# Reading a minibinder interface on 5,6-dimethylbenzimidazole synthase

A lysine projects from a helical face of bacterial 5,6-dimethylbenzimidazole synthase, offering a positive charge beside small nonpolar side chains and several glutamates. This face is the target of a 90-residue minibinder. All structures and binding outcomes here are computed, and none has been checked by experiment.

Target sequence: MNAYPQTDIDAVYRAIRERRDMRHFKPDPVDPALLQRLLQAAHLAPSVGFMQPWRFIRITDTALRQQLHAEVEVERVATAKALGQREEEFMKLKVEGILDCGEVLVAALMDGRERHVFGRRTLPEMDICSIACAIQNMWLAARAEGIGLGWVSLFDPQRLGALLGLPAEAKAVAILCIGHVEAFYDKPMLEQENWAQRQNLAELVFENGWGAGQAAG

Starting binder: YDVRNMTLYEMVDLFESLKTAEEKQEFADAMKKAVSELKQKIKRAGGASKADRSLLYALQAAILYALQEMKAAGTGGDYEADLAELFSNN

The predicted pose of the binder on its target:
Amino acid sequence: MNAYPQTDIDAVYRAIRERRDMRHFKPDPVDPALLQRLLQAAHLAPSVGFMQPWRFIRITDTALRQQLHAEVEVERVATAKALGQREEEFMKLKVEGILDCGEVLVAALMDGRERHVFGRRTLPEMDICSIACAIQNMWLAARAEGIGLGWVSLFDPQRLGALLGLPAEAKAVAILCIGHVEAFYDKPMLEQENWAQRQNLAELVFENGWGAGQAAG
Amino acid sequence: YDVRNMTLYEMVDLFESLKTAEEKQEFADAMKKAVSELKQKIKRAGGASKADRSLLYALQAAILYALQEMKAAGTGGDYEADLAELFSNN
Repeated sequence: MNAYPQTDIDAVYRAIRERRDMRHFKPDPVDPALLQRLLQAAHLAPSVGFMQPWRFIRITDTALRQQLHAEVEVERVATAKALGQREEEFMKLKVEGILDCGEVLVAALMDGRERHVFGRRTLPEMDICSIACAIQNMWLAARAEGIGLGWVSLFDPQRLGALLGLPAEAKAVAILCIGHVEAFYDKPMLEQENWAQRQNLAELVFENGWGAGQAAG
Repeated sequence: YDVRNMTLYEMVDLFESLKTAEEKQEFADAMKKAVSELKQKIKRAGGASKADRSLLYALQAAILYALQEMKAAGTGGDYEADLAELFSNN
């Protein structure tokens, strides 16, 4: 049989169920071997046309880490101002993890992606989907290892690209905070903070057409 | 300007409310002075209190915002030099 033993199956679903976008870290160093396993998990992700468009930049310089945090804080204020009505509530969602966690990575899309037509002719955004698969693999592996991973997207990609010397066609898409945590959240953090609720899966699955296969009125 | 009692949001709001390049530069300079004083305090103490660290990070973000806005407006000084000084800890 091609199936894994049940204990292995259970472990995969446990990781999927329990993975969290972590925001609160202890400053303890991340084992370099563990970081390498996480990066390897990311690299095993599928990608459109096997493009492997992900590049990871490890941020070890203290001043640079502080500068990334400042860029995120600038965007956090800008986003709060754009939200208007929920401005004060949004400002409570902190980003100190960038300064607190043991490891910071920037995940970026490589340059030269426009030459990759296979699987992208009508869906150019599949490069973004591919790096998201890599980050999700990393997230699952991190949860299984008991290490926290957080994905921060509150930044201006052009300023971050300039800061890190990215080629003109490359694009930063994530600041990844990796580190030891006191505990993992019982629920997704945004659900705990009442921004959204997990929707009913049955309502999101159709049969043979958009909206089809729902209960007939 | 008494920036030591301001949040990041308040500092950004105040900066945006200023009408002239001279006023904006004056506020940015006040924030830079506060950073310099905090860095000296932290160095003398051999570490930062939680409150001083939080204020330092808020000031750094507010100054970064100011530098970016002044650069976009064609005002202010040498952006790259100011940026390097802002995040210099060693």

Each step mutates the template, meaning the best design so far, and only improvements are carried forward. Residues belong to the binder unless marked as the target's.

## Step 1

Problem: Is the Q68G+F87L variant predicted to bind more tightly than the template?

Solution: No, far less tightly. In the template, Q68 on helix 3 hydrogen-bonds to target E71 and lies against target R159, while F87 on helix 4 covers target Q66, Q67 and A70. The variant cannot be placed reliably. Both mutations remove contact surface, and glycine may also loosen the helix.

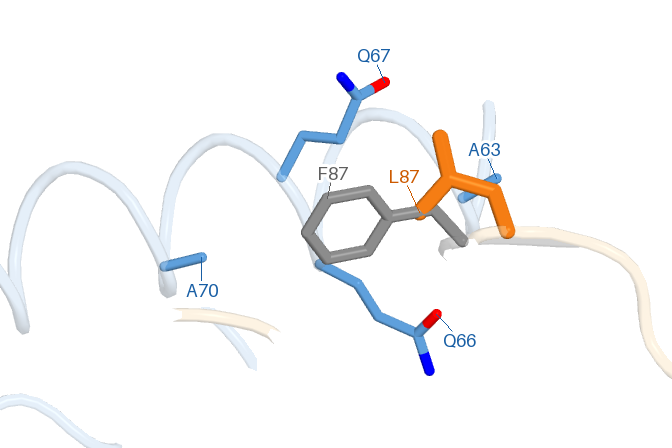
F87L near target Q66, Q67 and A70, with the old side chain gray, the new one orange and target residues blue. Throughout, dashed lines are the polar contacts of just the one model drawn; the description keeps to bonds found in a majority of the models.

## Step 2

Problem: Does L8H+Y9L make the modelled binder less effective?

Solution: Yes, less effective. On helix 1, H8 keeps leucine's contacts with target E73 and V77 and adds a hydrogen bond to that glutamate. L9 loses tyrosine's hydrogen bond to target E87 and its contact with target V77, which may outweigh the gain.

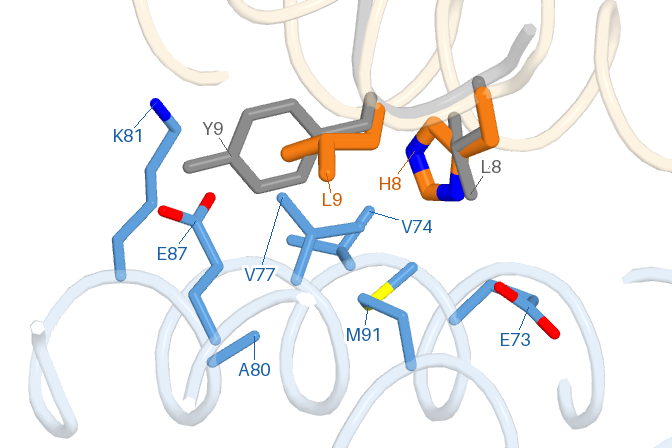
L8H+Y9L near target E73, V77, K81, E87 and M91.

## Step 3

Problem: Does Y9I+A61I compromise predicted binding?

Solution: Yes, it does. I9 touches target V77 and M91 but no longer reaches target K81 or E87. I61, on helix 3, keeps alanine's partners, target A70 and E73. Elsewhere, Y57 gains hydrogen bonds, but E16 loses its salt bridge to target K81 and D13 approaches the like-charged target E87, suggesting an unfavorable shift.

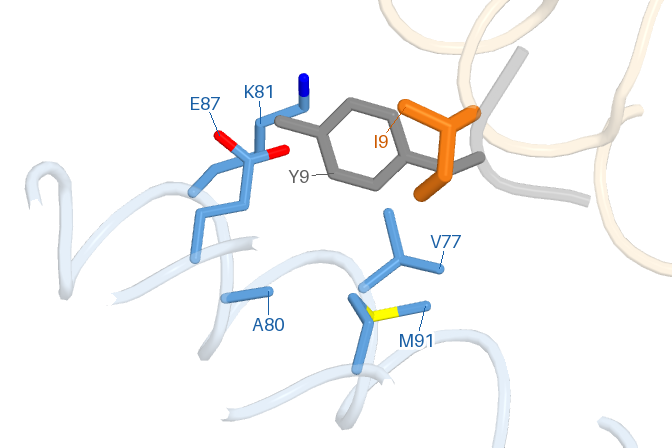
Y9I near target V77, K81, E87 and M91.

## Step 4

Problem: Is the E16H+L64Q variant expected to bind worse than the template?

Solution: Yes, worse. H16 gives up the salt bridge to target K81. Q64 trades leucine's packing against target A70, E71 and V74 for hydrogen bonds to target E71 and the backbone of target Q67. Y9 and V12 also lose contacts, and a new salt bridge from E69 to target R159 apparently cannot compensate.

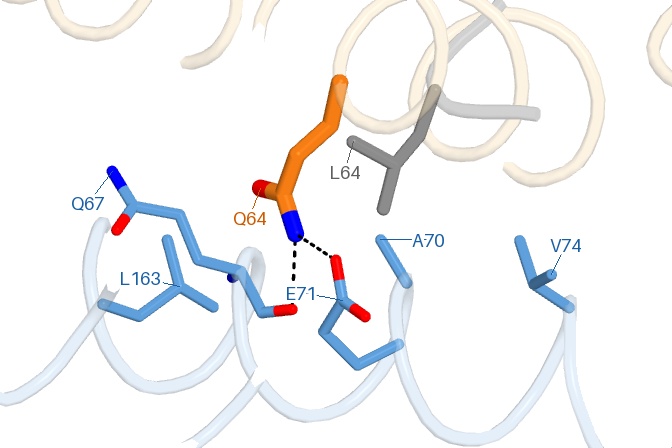
L64Q near target Q67, A70, E71 and V74.

## Step 5

Problem: Is the D13T variant computed to bind more tightly than the template?

Solution: Yes, more tightly, so D13T joins the template. On helix 1, a salt bridge to target K81 becomes a hydrogen bond. E16 already pairs with that lysine, so a neutral partner may preserve the contact while easing the crowding of negative charge.

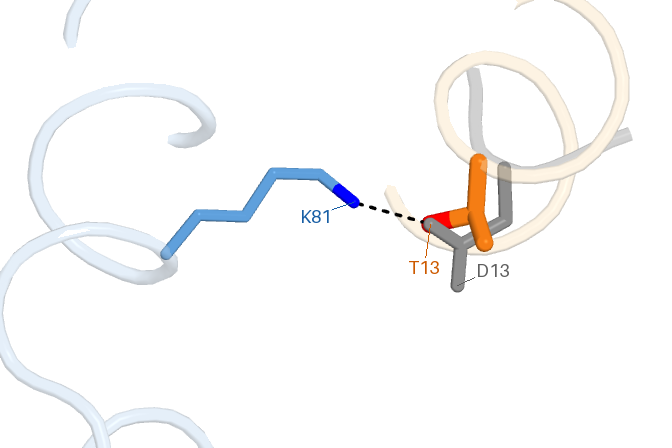
D13T beside target K81.

## Step 6

Problem: Does L83H render the binder less effective in the prediction?

Solution: No, about equally effective. On helix 4, leucine only grazes target Q67, whereas histidine rests against it. This peripheral contact seems to add little, and L83 stays.

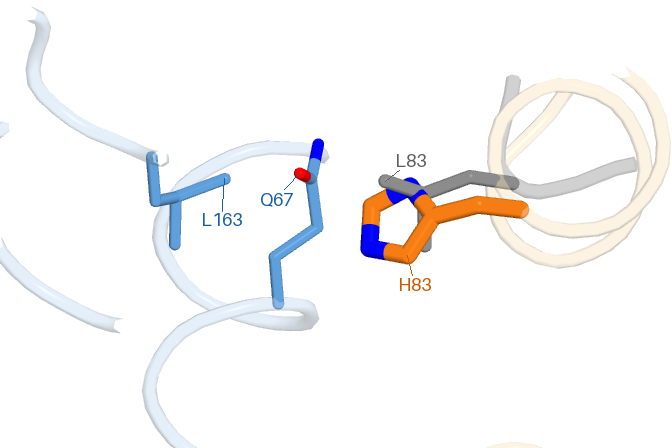
L83H near target Q67 and L163.

## Step 7

Problem: Does A61Y compromise modelled binding?

Solution: Yes, severely. A61 sits against target A70 and E73, and the variant has no dependable docked arrangement. A tyrosine ring probably cannot fit where a methyl group lets the helices approach closely.

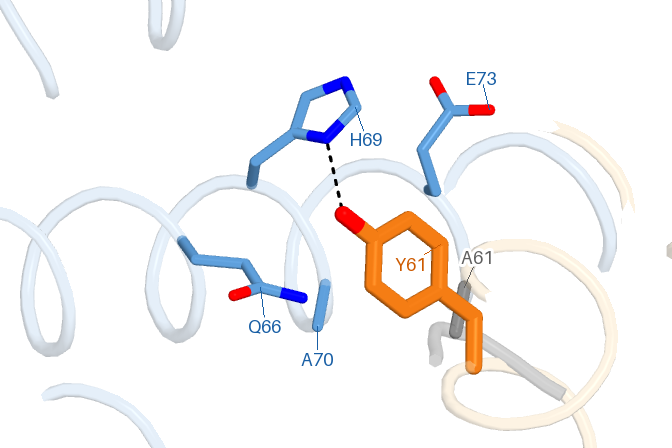
A61Y near target H69, A70 and E73.

## Step 8

Problem: Is the Y65F+F87M variant predicted to be worse at binding?

Solution: Yes, far worse. F65, on helix 3, retains tyrosine's contact with target V74. M87 keeps target Q67 but loses target Q66 and A70. The missing ring at 87 is the likelier cause, although the pair does not isolate it.

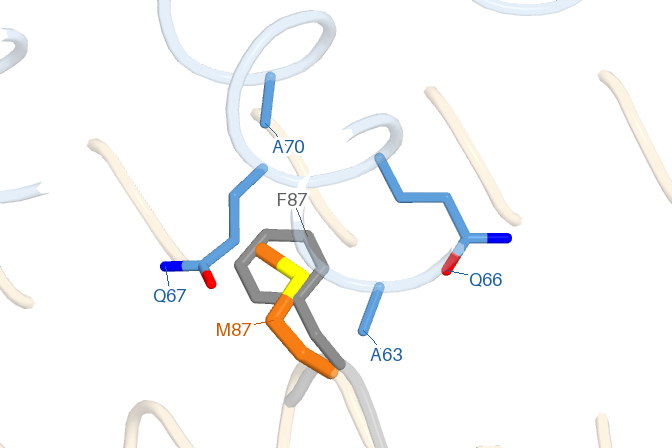
F87M near target Q66, Q67 and A70.

## Step 9

Problem: Is the Y9D+A61L variant expected to bind more tightly than the template?

Solution: No, far less tightly, and its position on the target is uncertain. Aspartate removes the ring spanning target V77, K81 and M91 and would bring negative charge toward target E87. Leucine may also overfill the space at 61.

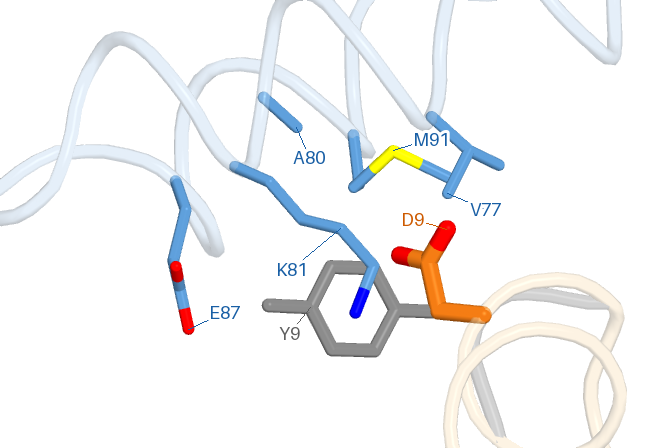
Y9D, overlaid on the template's pose, near target V77, K81, E87 and M91.

## Step 10

Problem: Does Q60H+L83Y make the modelled binder less effective?

Solution: No, about equally effective, and neither mutation is kept. H60 loses glutamine's faint contact with target Q66 and A70, while Y83 hydrogen-bonds to target Q67. Y9 loses its bond to target E87, and A61 its contact with target A70, so gains and losses may cancel.

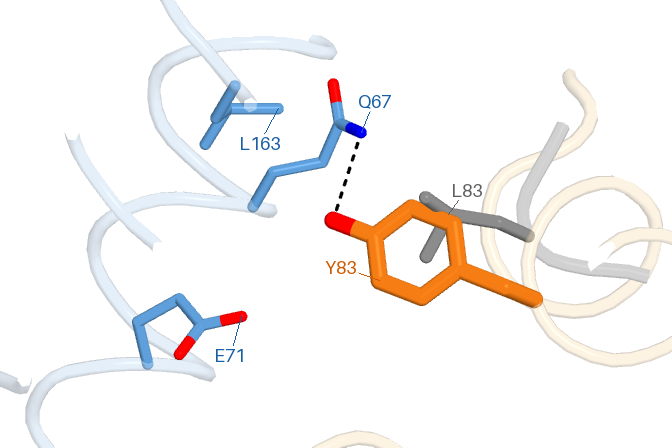
L83Y near target Q67, E71 and L163.

## Step 11

Problem: Does F87H compromise predicted binding?

Solution: Yes, severely. Like methionine, histidine holds target Q67 but lets go of target Q66 and A70, and A61 also parts from target A70. This single mutation suggests that a smaller, polar ring cannot replace phenylalanine's broad nonpolar face.

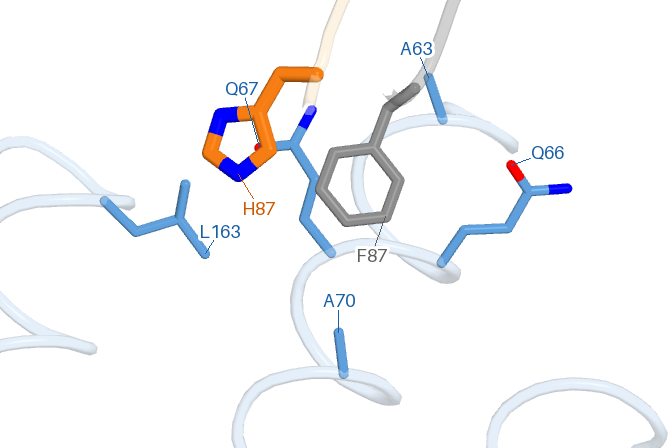
F87H near target Q66, Q67 and A70.

## Step 12

Problem: Is the Y9M+A61Y variant computed to bind worse than the template?

Solution: Yes, far worse, with no trustworthy placement. Methionine lacks the hydroxyl that bonds to target E87. A61Y alone is already very damaging, presumably by crowding target A70 and E73, so the cost of Y9M cannot be read here.

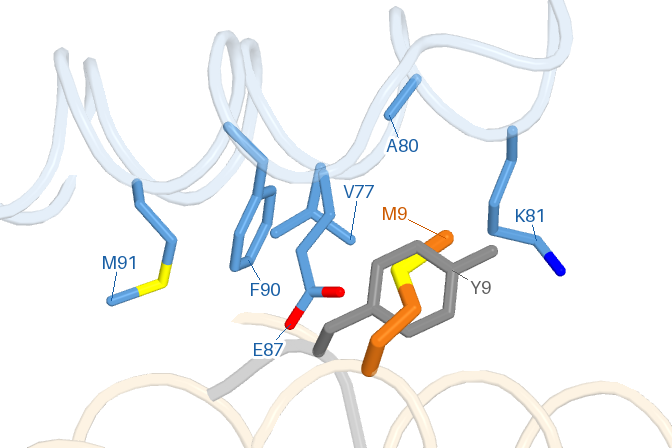
Y9M near target V77, K81, E87 and M91.

## Step 13

Problem: Is the Y65H+Q68R variant predicted to bind more tightly?

Solution: No, about as tightly, so the template stands. H65 maintains the contact with target V74. Q68 hydrogen-bonds to target E71 and R159, whereas R68 forms a salt bridge with the glutamate but sits close to the arginine. Repulsion plausibly offsets attraction.

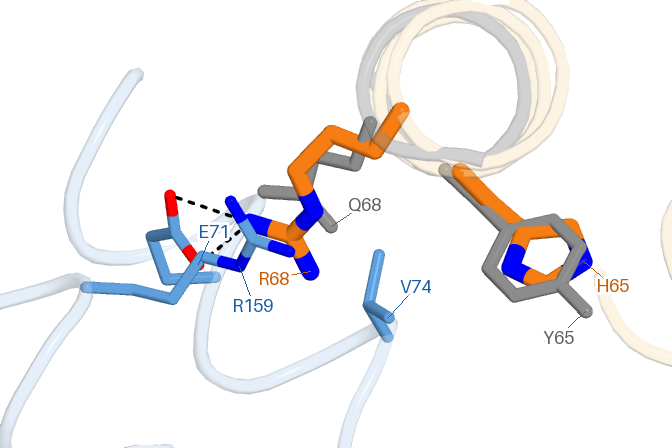
Y65H+Q68R near target E71, V74 and R159.

## Step 14

Problem: Is L8Y expected to render the binder less effective?

Solution: Yes, much less effective. L8 nestles against target E73 and V77, and with tyrosine no reliable complex emerges. Histidine keeps those contacts in step 2, so the trouble may be tyrosine's greater size rather than a ring as such.

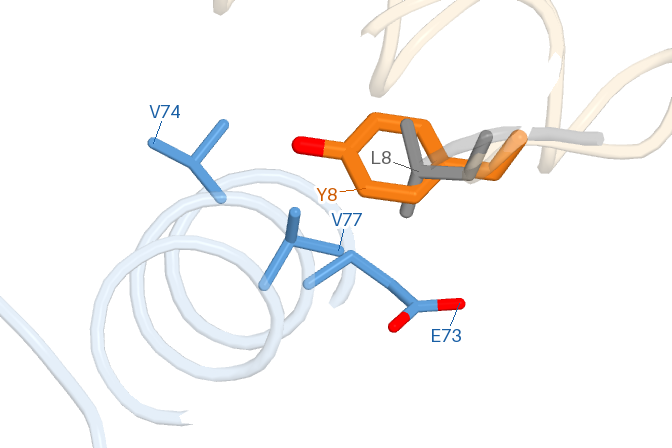
L8Y near target E73, V74 and V77.

## Step 15

Problem: Does L8K+Y9K compromise computed binding?

Solution: Yes, severely, leaving the binding geometry unresolved. Lysines might seem suited to target E73 and E87, but L8 and Y9 also cover target V77, and Y9 covers target M91. Flexible, charged side chains probably match that nonpolar surface poorly.

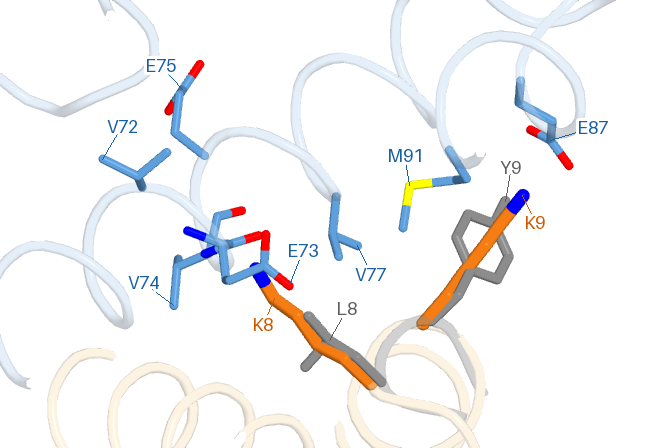
L8K+Y9K, overlaid on the template's pose, near target E73, V77, E87 and M91.

## Step 16

Problem: Is the Y57N+Y65H variant predicted to be worse at binding?

Solution: No, it is better, and both mutations enter the template. On helix 3, N57 keeps tyrosine's contact with target H69 but drops target L99, while H65 still meets target V74. The contacts do not explain the gain, and neither mutation can be credited alone.

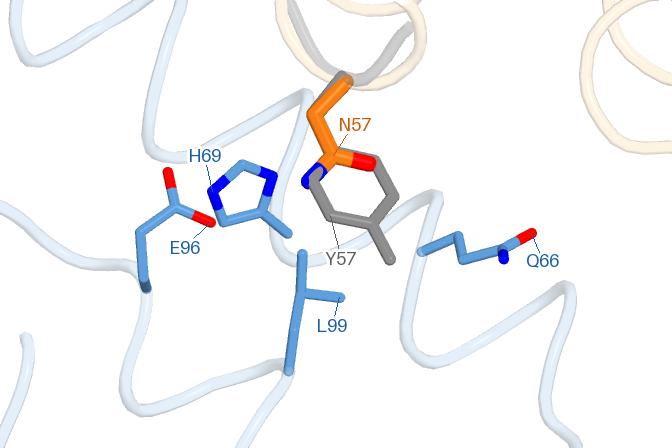
Y57N near target Q66, H69 and L99.

## Step 17

Problem: Does the I63V+N89Q variant bind more tightly in the prediction?

Solution: Yes, more tightly, and both mutations are kept. Position 63, on helix 3, makes no lasting target contact before or after. In the terminal loop, N89 has no steady partner, but Q89 touches target T62 and hydrogen-bonds to target Q66. Its extra methylene plausibly supplies the reach, though I63V may contribute indirectly.

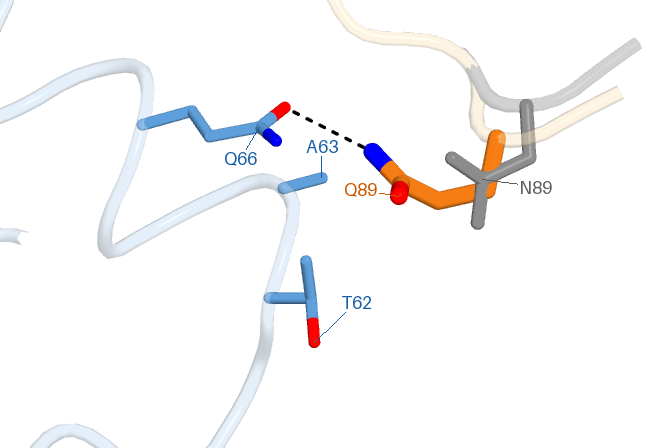
N89Q near target T62, A63 and Q66.

## Step 18

Problem: Does L64F make the modelled binder less effective?

Solution: Yes, much less effective. Phenylalanine keeps leucine's contacts with target A70 and E71 and adds target Q67, but Q68 loses its hydrogen bond to target R159. The larger ring may disturb the fit of helix 3 despite touching more of the target.

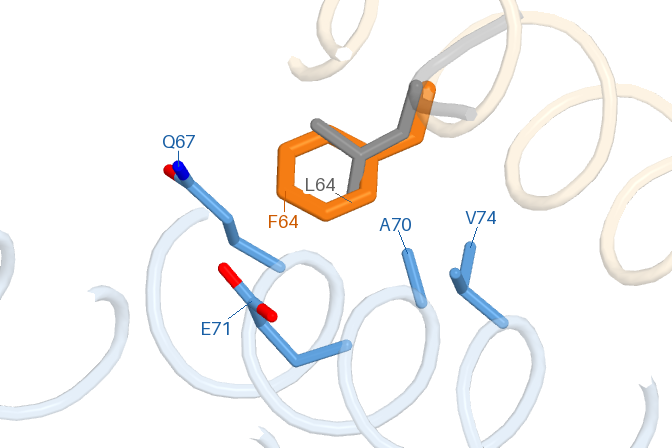
L64F near target Q67, A70, E71 and V74.

## What this target wants

The best design carries D13T+Y57N+I63V+Y65H+N89Q and is predicted to bind far better than the start, with a confidently modelled interface.

Final binder: YDVRNMTLYEMVTLFESLKTAEEKQEFADAMKKAVSELKQKIKRAGGASKADRSLLNALQAAVLHALQEMKAAGTGGDYEADLAELFSQN

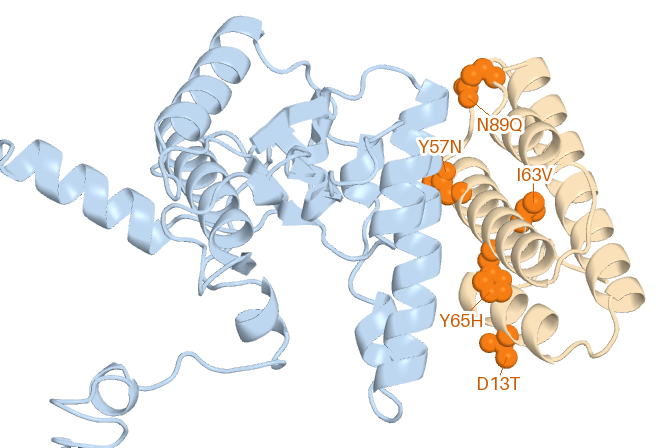
The final complex, with the target pale blue, the binder pale orange and side chains that differ from the start as orange spheres.

On helix 1, the predictions favor nonpolar cover for target V77 from L8, Y9 and V12, with the tyrosine also reaching target M91 and hydrogen-bonding to target E87. Target K81 is best served by acidic E16 alongside neutral T13.

Around target A70, they favor a tiny side chain at 61, leucine at 64 and phenylalanine at 87. Neutral Q68 suits the opposite charges of target E71 and R159. The polar residues N57, H65 and Q89 appear in improved designs, though each arrives as part of a pair, and position 83 tolerates variation.

The predictions argue against large rings at 8, 61 and 64 and against replacing F87. Every variant that replaces Y9 also fares worse, although always alongside another mutation. An added contact or hydrogen bond is not enough by itself: the favored designs preserve the close nonpolar fit and adjust the residues around it.